Interviewer: The target is a winged helix-turn-helix transcriptional regulator from a Paracoccaceae bacterium: MKDFLDPLTGGPLNQALTFRLGRLHAKVIALAARLLEQTAGITMQQWRIFYLIDACGPVTAAEIQRNMDVDKALISRTVRRLIDEGLLASTPSKTDGRAQVLDFTAQGRAVMEKARPIMRARQEHIRAAFSDTEREQLVELMLRFEQAVDTFEVPGDRPGAAITGDPT

The starting minibinder is: MSFVERAIEEARRSFSFPTESNERAFRRFRRAAERIKDDGGLSDEERRRRVRKALRMLFAQNPASDDSDVDEILRKSS

Modelled complex:
């Protein structure tokens, strides 16, 4: 039985670059989400908020939104859940009394610290699968892929006329 | 090339620019790093600490972020 061929590349679907990229991304995200759930019972979005607060100190919801590429409604729901679960606390800003700043509770900090080691070990494990040279080459190839994506423009020719062999 | 300039270069290599949001995040990081570089009153230790904080804020864009990428950049920039 023939592998499913990608007509654009002429190769098996499992060898197409865009297929491999999508699968790789899904695997990376699924591993991280599973580890967070298993070690700390939190979601990926909750981890992103925890990491930001750990890096920046107390932040407002607006600051979270500026530093994450996710929609405002998702941030609001995630933050509300973290407060309801006792993992974050909200207090008035000292510089803007109308703004609320978010910071870890003691329980939230403990949850963050449960997940931190395995998240680091995961990344270090992936890194160790490659030599320094191989990582540099992989990054350069990924940047070239990004550039190819960013520079594609819709062709200005008339491909229907060229392909169909219509009467001329 | 200064420690900060090396950190900016390493962060560029490590941090993707595939979206407008990532590009904005990198511009914020670069501006913060330039201010840290230009502040003549900072010790080397304080400068390193502030660059580390700026890098962590940049890498918060990555859904599965952790400090290993930040620490690698700092190591390569030393």
């Amino acid at each position: 039985m023939k592998d499913f061929l990608d007509p654009l590349t002429g190769g098996p679907l499992n060898q197409a670059l865009t297929f491999r990229l999508g699968r790789l991304h899904a695997k990376v995200i699924a591993l991280a989400a599973r580890l967070l759930e298993q070690t700390a019972g939190i979601t990926m979005q909750q981890w992103r908020i925890f990491y930001l607060i750990d890096a920046c100190g107390p932040v407002t919801a607006a600051e979270i939104q500026r530093n994450m590429d996710v929609d405002k409604a998702l941030i609001s729901r995630t933050v509300r859940r973290l407060i309801d679960e006792g993992l974050l606390a909200s207090t008035p800003s000292k510089t803007d009394g109308r703004a609320q700043v978010l910071d870890f509770t003691a329980q939230g900090r403990a949850v963050m610290e449960k997940a931190r080691p395995i998240m680091r070990a995961r990344q270090e494990h992936i890194r160790a699968a490659f030599s320094d040279t191989e990582r540099e080459q992989l990054v350069e190839l990924m940047l070239r892929f990004e550039q190819a994506v960013d520079t594609f423009e819709v062709p200005g020719d008339r491909p229907g006329a060229a392909i169909t062999g219509d009467p001329t | 090339m200064s420690f900060v300039e090396r950190a900016i270069e390493e962060a560029r290599r490590s941090f993707s620019f595939p979206t407008e949001s990532n590009e904005r995040a990198f511009r914020r990081f670069r501006r913060a790093a330039e201010r840290i570089k230009d502040d003549g009153g900072l010790s080397d230790e304080e400068r390193r600490r502030r660059v580390r904080k700026a890098l962590r804020m940049l890498f918060a864009q990555n859904p599965a972020s952790d400090d290993s990428d930040v620490d690698e950049i700092l190591r390569k920039s030393s």

Designer: All structures and binding outcomes here are computed predictions, and none comes from an assay.

Interviewer: Rate binder replacements glutamine 61 to histidine, asparagine 62 to tryptophan and aspartate 71 to tryptophan as positive, negative or null for affinity.

Designer: Negative, the prediction says, and no reliable pose emerges. In the reference, our best design so far, Gln61 hydrogen-bonds to target Arg48 and Asn67, Asn62 grazes target Arg48, and Asp71 forms a salt bridge with target Arg120. Tryptophan cannot supply that charge, though any of the three could be responsible.

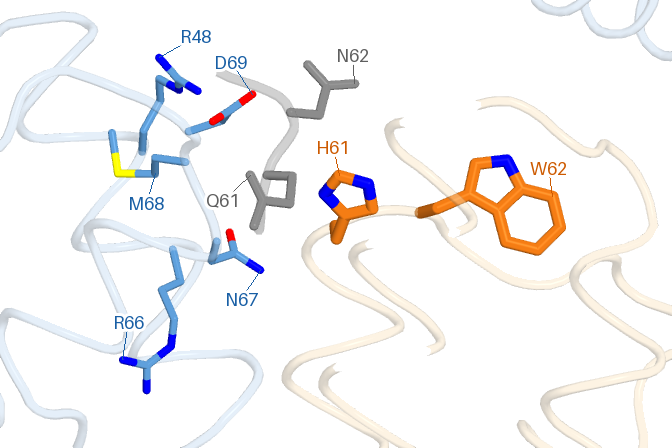
Glutamine 61 to histidine and asparagine 62 to tryptophan near target Arg48 and Asn67, with old side chains gray, new ones orange and target residues blue. Only one of the repeated predictions is pictured each time, with dashes for its possible hydrogen bonds; the discussion ignores those that don't recur across predictions.

Interviewer: Do serine 14 to leucine, proline 18 to arginine and aspartate 66 to serine make the binder stick better?

Designer: Yes, predicted binding improves, and this mutant becomes the reference. Leu14 gains a hydrophobic contact with target Val139, and Arg18 rests against target Asp150, where proline met Glu146. Loop residue 66 trades its salt bridge with target Arg122 for hydrogen bonds to target Tyr51 and Gln123. The three share the credit.

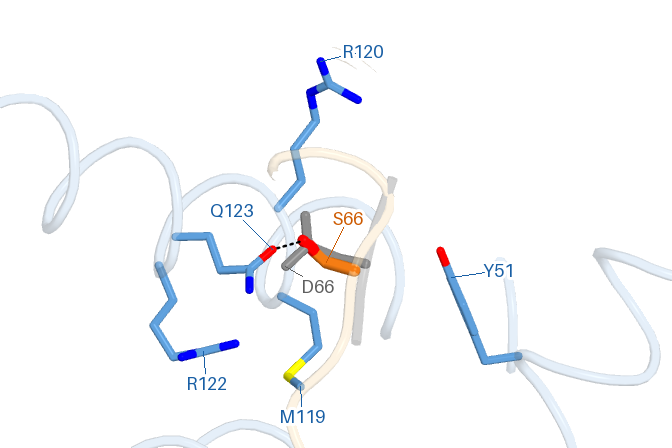
Aspartate 66 to serine, with target Tyr51, Arg122 and Gln123.

Interviewer: Is binding worse or better with arginine 13 to histidine, serine 21 to aspartate and alanine 60 to tyrosine?

Designer: Far worse in the model, with no dependable pose. Ala60, on helix 3, sits against target Tyr51 and Leu52, where a ring may not fit. Aspartate at 21 could also repel its neighbour, target Asp69. Arg13 only skims target Val139.

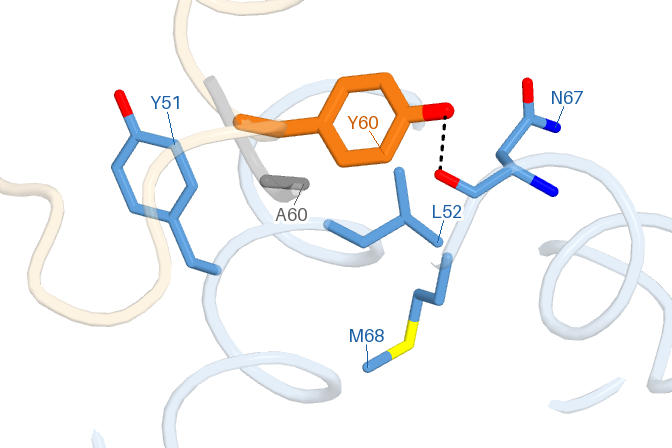
Alanine 60 to tyrosine, with target Tyr51 and Leu52.

Interviewer: How does methionine 57 to arginine, with glutamine 61 to leucine and alanine 64 to glycine, rank against the reference?

Designer: About level, as computed, so the reference stays. Arg57 still meets target Cys56, while Leu61 and Gly64 keep the hydrogen bonds to target Arg48 and Arg122. Those use the binder's backbone, so they can survive a change of side chain. A few contacts elsewhere disappear, including binder Arg28's hydrogen bond.

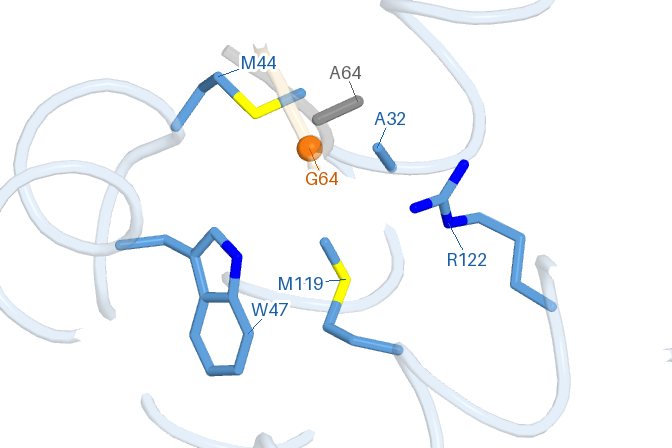
Alanine 64 to glycine, with target Met44, Trp47 and Arg122.

Interviewer: How's binding affected by arginine 28 to phenylalanine, glutamine 61 to leucine and alanine 64 to glycine?

Designer: Very negatively, by prediction, and the pose is uncertain. The latter two replacements were tolerated alongside Arg57, so suspicion falls on Phe28. Arg28, on helix 2, hydrogen-bonds to the backbone of target Arg66, which phenylalanine cannot do. Yet the previous mutant loses that bond harmlessly, so it cannot be the whole explanation.

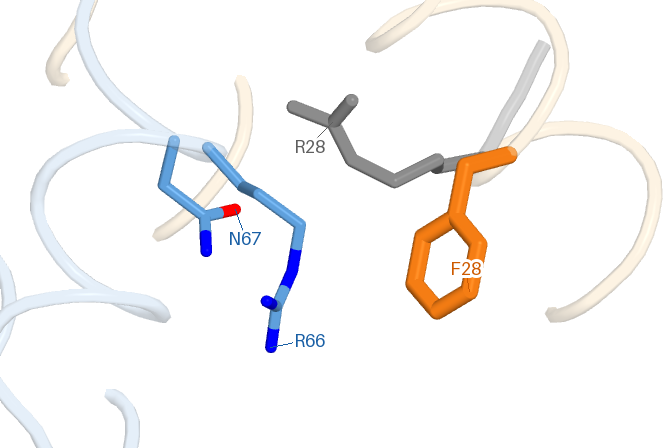
Arginine 28 to phenylalanine, overlaid on the reference pose, with target Arg66 and Asn67.

Interviewer: Do methionine 57 to lysine, alanine 64 to glycine and serine 66 to aspartate make a weaker binder?

Designer: Yes, much weaker in the prediction, without a trustworthy pose. Restoring aspartate may cost Ser66's hydrogen bonds to target Tyr51 and Gln123, and lysine puts a charge by target Cys56. But the starting design has Asp66, and Arg57 was tolerated, so the contacts don't explain so large a drop.

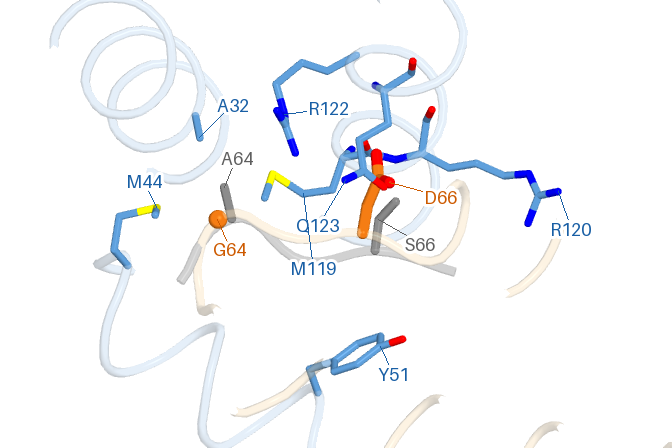
Serine 66 to aspartate and alanine 64 to glycine, overlaid on the reference pose, with target Tyr51, Arg122 and Gln123.

Interviewer: What rating do arginine 28 to tryptophan, methionine 57 to phenylalanine and glutamine 61 to methionine get for affinity?

Designer: A strongly negative prediction, with no convincing pose. The original side chains lie against target Arg66, Cys56 and Met68 respectively, and two rigid rings may crowd that surface. Both mutants with an aromatic residue at 28 fare badly, though neither isolates it.

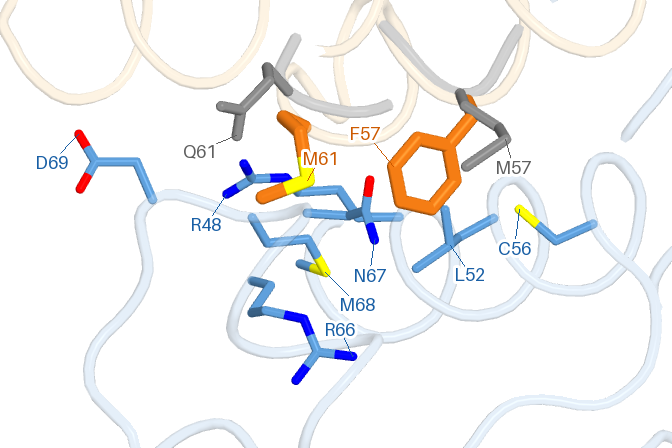
Methionine 57 to phenylalanine and glutamine 61 to methionine, overlaid on the reference pose, with target Cys56, Asn67 and Met68.

Interviewer: Does the binder hold on better with arginine 56 to lysine, glutamate 72 to tyrosine and arginine 75 to alanine?

Designer: No, modelled binding worsens. Lys56 keeps the salt bridge with target Asp54 but loses arginine's hydrogen bond to that residue's backbone and its packing on target Tyr51. Charge alone may not suffice there. On helix 4, Tyr72 removes a like-charge pairing with target Asp132 but hardly engages, and position 75 has no steady contact either way.

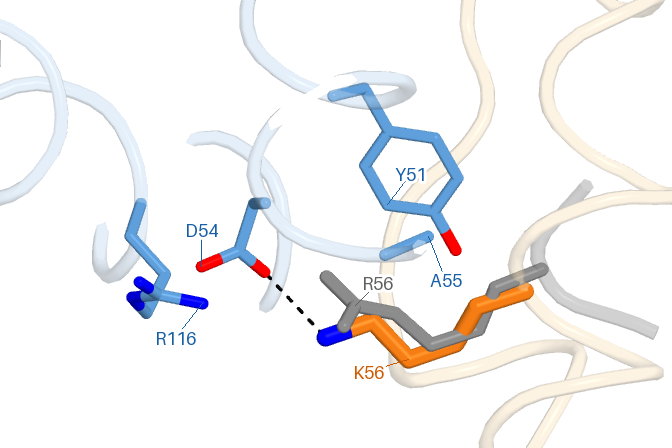
Arginine 56 to lysine, with target Tyr51, Asp54 and Ala55.

Interviewer: Worse or better with arginine 56 to histidine, methionine 57 to valine and serine 66 to aspartate?

Designer: Worse, the model suggests. His56 hydrogen-bonds to target Tyr51 but gives up the salt bridge with target Asp54. Val57 still touches target Cys56. Asp66 regains the bridge to target Arg122 at the expense of the hydrogen bonds to Tyr51 and Gln123. The loss at either 56 or 66 could matter.

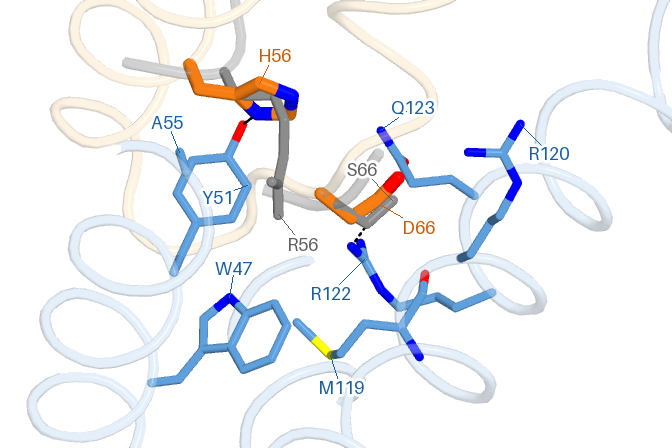
Serine 66 to aspartate and arginine 56 to histidine, with target Tyr51, Ala55, Arg122 and Gln123.

Interviewer: Where do leucine 14 to phenylalanine, alanine 60 to proline and aspartate 67 to serine rank?

Designer: Far below the reference, as predicted, with the pose unresolved. Proline lacks the backbone hydrogen a helix needs and may distort helix 3 against target Tyr51 and Leu52. Asp67's hydrogen bond to that tyrosine and Leu14's fit on target Val139 are also at risk.

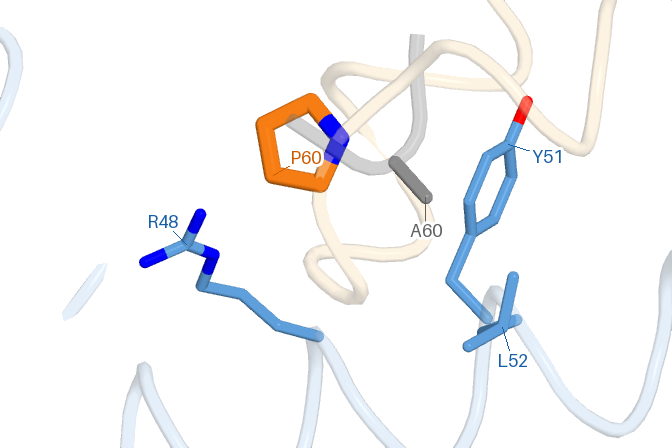
Alanine 60 to proline, overlaid on the reference pose, with target Tyr51 and Leu52.

Interviewer: What happens to binding with arginine 18 to histidine, serine 21 to aspartate and arginine 75 to glutamine?

Designer: It is predicted to fall. His18 only brushes target Asp150, which arginine rested against, and Asp21 sets a negative charge beside target Asp69. Both plausibly suit these acidic spots less well. Gln75 finds no steady partner, and a new salt bridge from binder Glu72 to target Arg127 doesn't make up the loss.

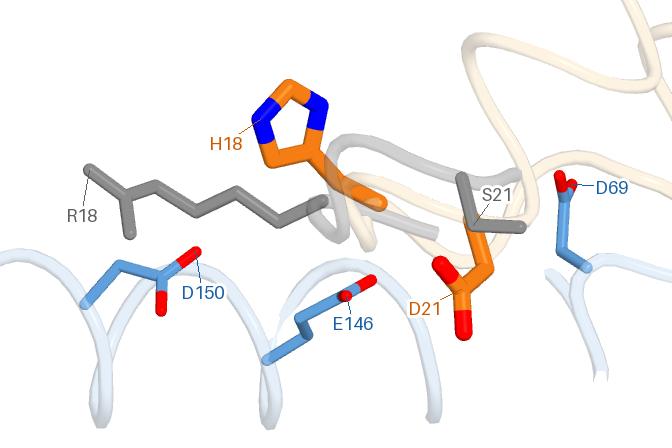
Arginine 18 to histidine and serine 21 to aspartate, with target Asp69, Glu146 and Asp150.

Interviewer: Is the binder weaker with arginine 13 to lysine, serine 66 to leucine and glutamate 72 to tryptophan?

Designer: Yes, far weaker by computation, and no pose is credible. Leucine adds bulk and removes a hydroxyl where Ser66 nestles among target Tyr51, Met119 and Gln123. Trp72 brings a large hydrophobic ring near target Asp132 and could contribute too, while Arg13 has little contact to lose.

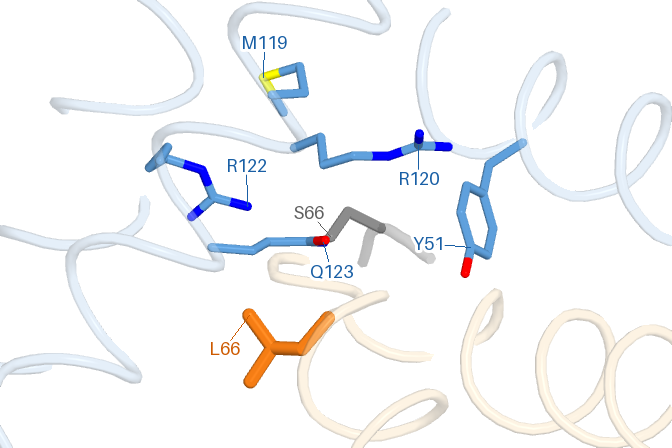
Serine 66 to leucine, with target Tyr51, Met119 and Gln123.

Interviewer: Positive, negative or null for methionine 57 to isoleucine, serine 65 to threonine and glutamate 72 to lysine?

Designer: Strongly negative in the prediction, with no firm pose. Ser65 lies against target Tyr51, its backbone bonded to target Trp47, and branched threonine might disturb that loop. Ile57 adds branching beside target Cys56. Lys72 should suit target Asp132 but could repel nearby Arg127, so the cause is unclear.

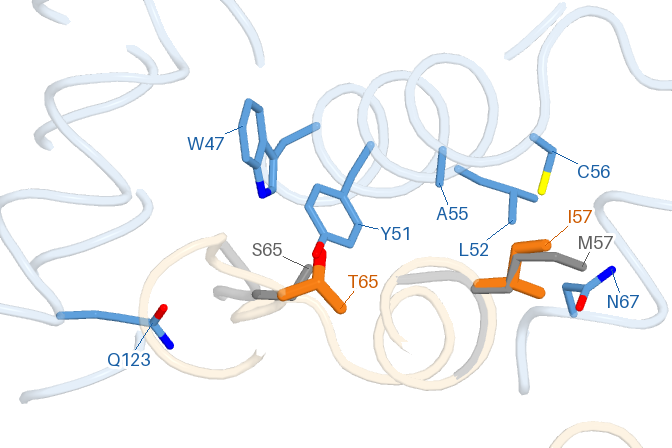
Serine 65 to threonine and methionine 57 to isoleucine, overlaid on the reference pose, with target Trp47, Tyr51 and Cys56.

Interviewer: Do alanine 7 to valine, glutamate 10 to arginine and serine 65 to glutamate help it stick?

Designer: Yes, computed binding improves, and this is the new reference. Glu65 keeps serine's contacts with target Trp47 and Tyr51 and adds a hydrogen bond to target Gln123. Binder Ser66 and Ser68 gain hydrogen bonds too, and Asp67 settles against target Tyr51. Positions 7 and 10, on helix 1, make no steady target contact, so Glu65's longer reach is the likeliest cause, though it isn't tested alone.

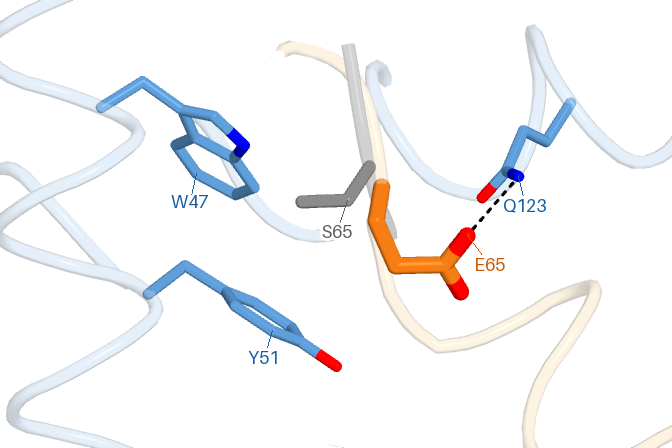
Serine 65 to glutamate, with target Trp47, Tyr51 and Gln123.

Interviewer: Does binding get worse or better with proline 63 to glycine, alanine 64 to glycine and serine 78 to arginine?

Designer: Better, by prediction, so all three carry into a new reference. Pro63's packing on target Arg48 fades, Ala64's backbone bond to target Arg122 goes, and Arg78 has no steady partner. But the pose shifts: binder Gln61 now rests on target Cys56 and Asn67, and Glu65 on target Met44, while binder residues 17, 18 and 21 lose contacts. Flexible glycines may let the loop reseat.

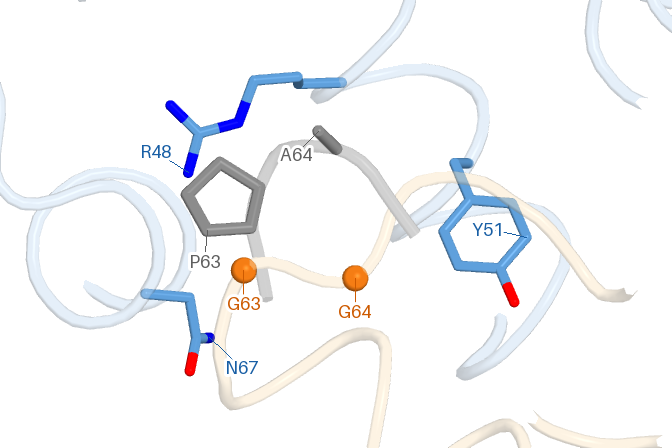
Alanine 64 to glycine and proline 63 to glycine, with the old binder overlaid on the new pose, near target Arg48, Tyr51 and Asn67.

Interviewer: How should arginine 12 to histidine, glutamate 23 to proline and serine 66 to glutamate be ranked?

Designer: Far below the reference in predicted binding. Glu66 loses the backbone bond to target Tyr51 and only grazes Gln123. The pose moves, and despite some new contacts, binder Glu65 loses its bond to target Trp47. Positions 12 and 23 have no steady target contact, although proline could disrupt helix 2.

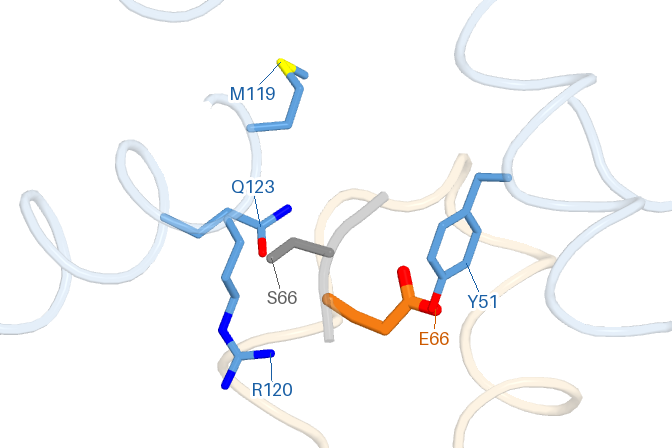
Serine 66 to glutamate, with target Tyr51 and Gln123.

Interviewer: What do alanine 60 to arginine, glutamine 61 to leucine and aspartate 69 to glutamine do to binding?

Designer: They are predicted to weaken it greatly, leaving no reliable pose. Arginine probably overfills Ala60's place against target Tyr51 and Leu52, and Gln69 lacks the charge for a salt bridge with target Arg127. Leu61 was tolerated once, but before the pose shifted.

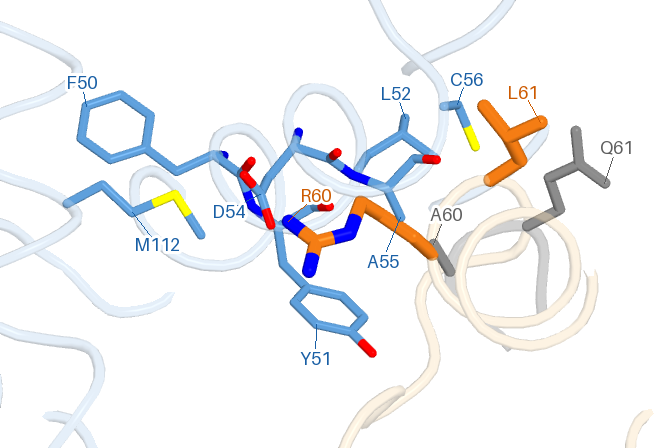
Alanine 60 to arginine and glutamine 61 to leucine, overlaid on the reference pose, with target Tyr51, Leu52 and Cys56.

Interviewer: Which design comes out best overall?

Designer: The mutant with glycines at 63 and 64 and Arg78, which also carries Val7, Arg10, Leu14, Arg18, Glu65 and Ser66. Its predicted binding is far better than the start's, and its modelled interface is confident. Its sequence is: MSFVERVIERARRLFSFRTESNERAFRRFRRAAERIKDDGGLSDEERRRRVRKALRMLFAQNGGESDSDVDEILRKSR

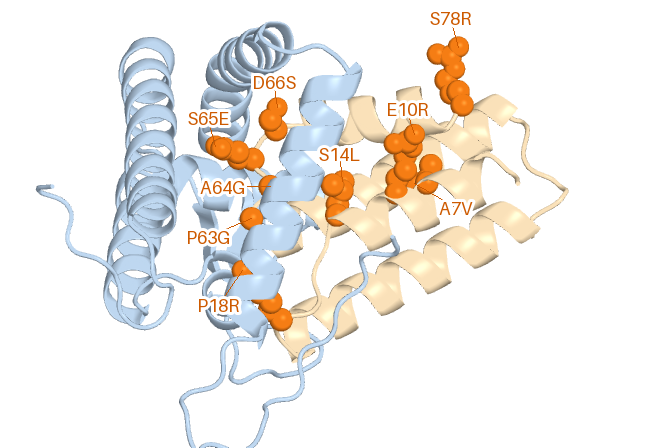
The final complex, with the target pale blue, the binder pale orange and side chains that differ from the start as orange spheres.

Interviewer: What does this target want from a binder?

Designer: The predictions favor an interface carried by helix 3, the following loop and helix 4. On helix 3, they favor Arg56 pairing with target Asp54, a small Ala60 against target Tyr51 and Leu52, and Met57 and Gln61 covering target Cys56. In the loop, they favor flexibility at 63 and 64, Glu65 reaching target Trp47 and Arg122, and a small, polar Ser66 by target Tyr51 and Gln123.

Helix 4 supplies hydrogen bonds, from Asp67 to target Tyr51 and Ser68 to target Glu124, and matching charges. Binder Asp69, Asp71 and Glu72 pair with target Arg127, Arg120 and Arg135, and binder Arg75 and Lys76 with target Asp132 and Glu136.

The predictions disfavor bulk or proline at 60, anything larger than serine at 66, aromatics at 28, aspartate at 21, and giving up Arg56 or the acidic residues of helix 4. Since replacements always come in groups, each preference is an inference.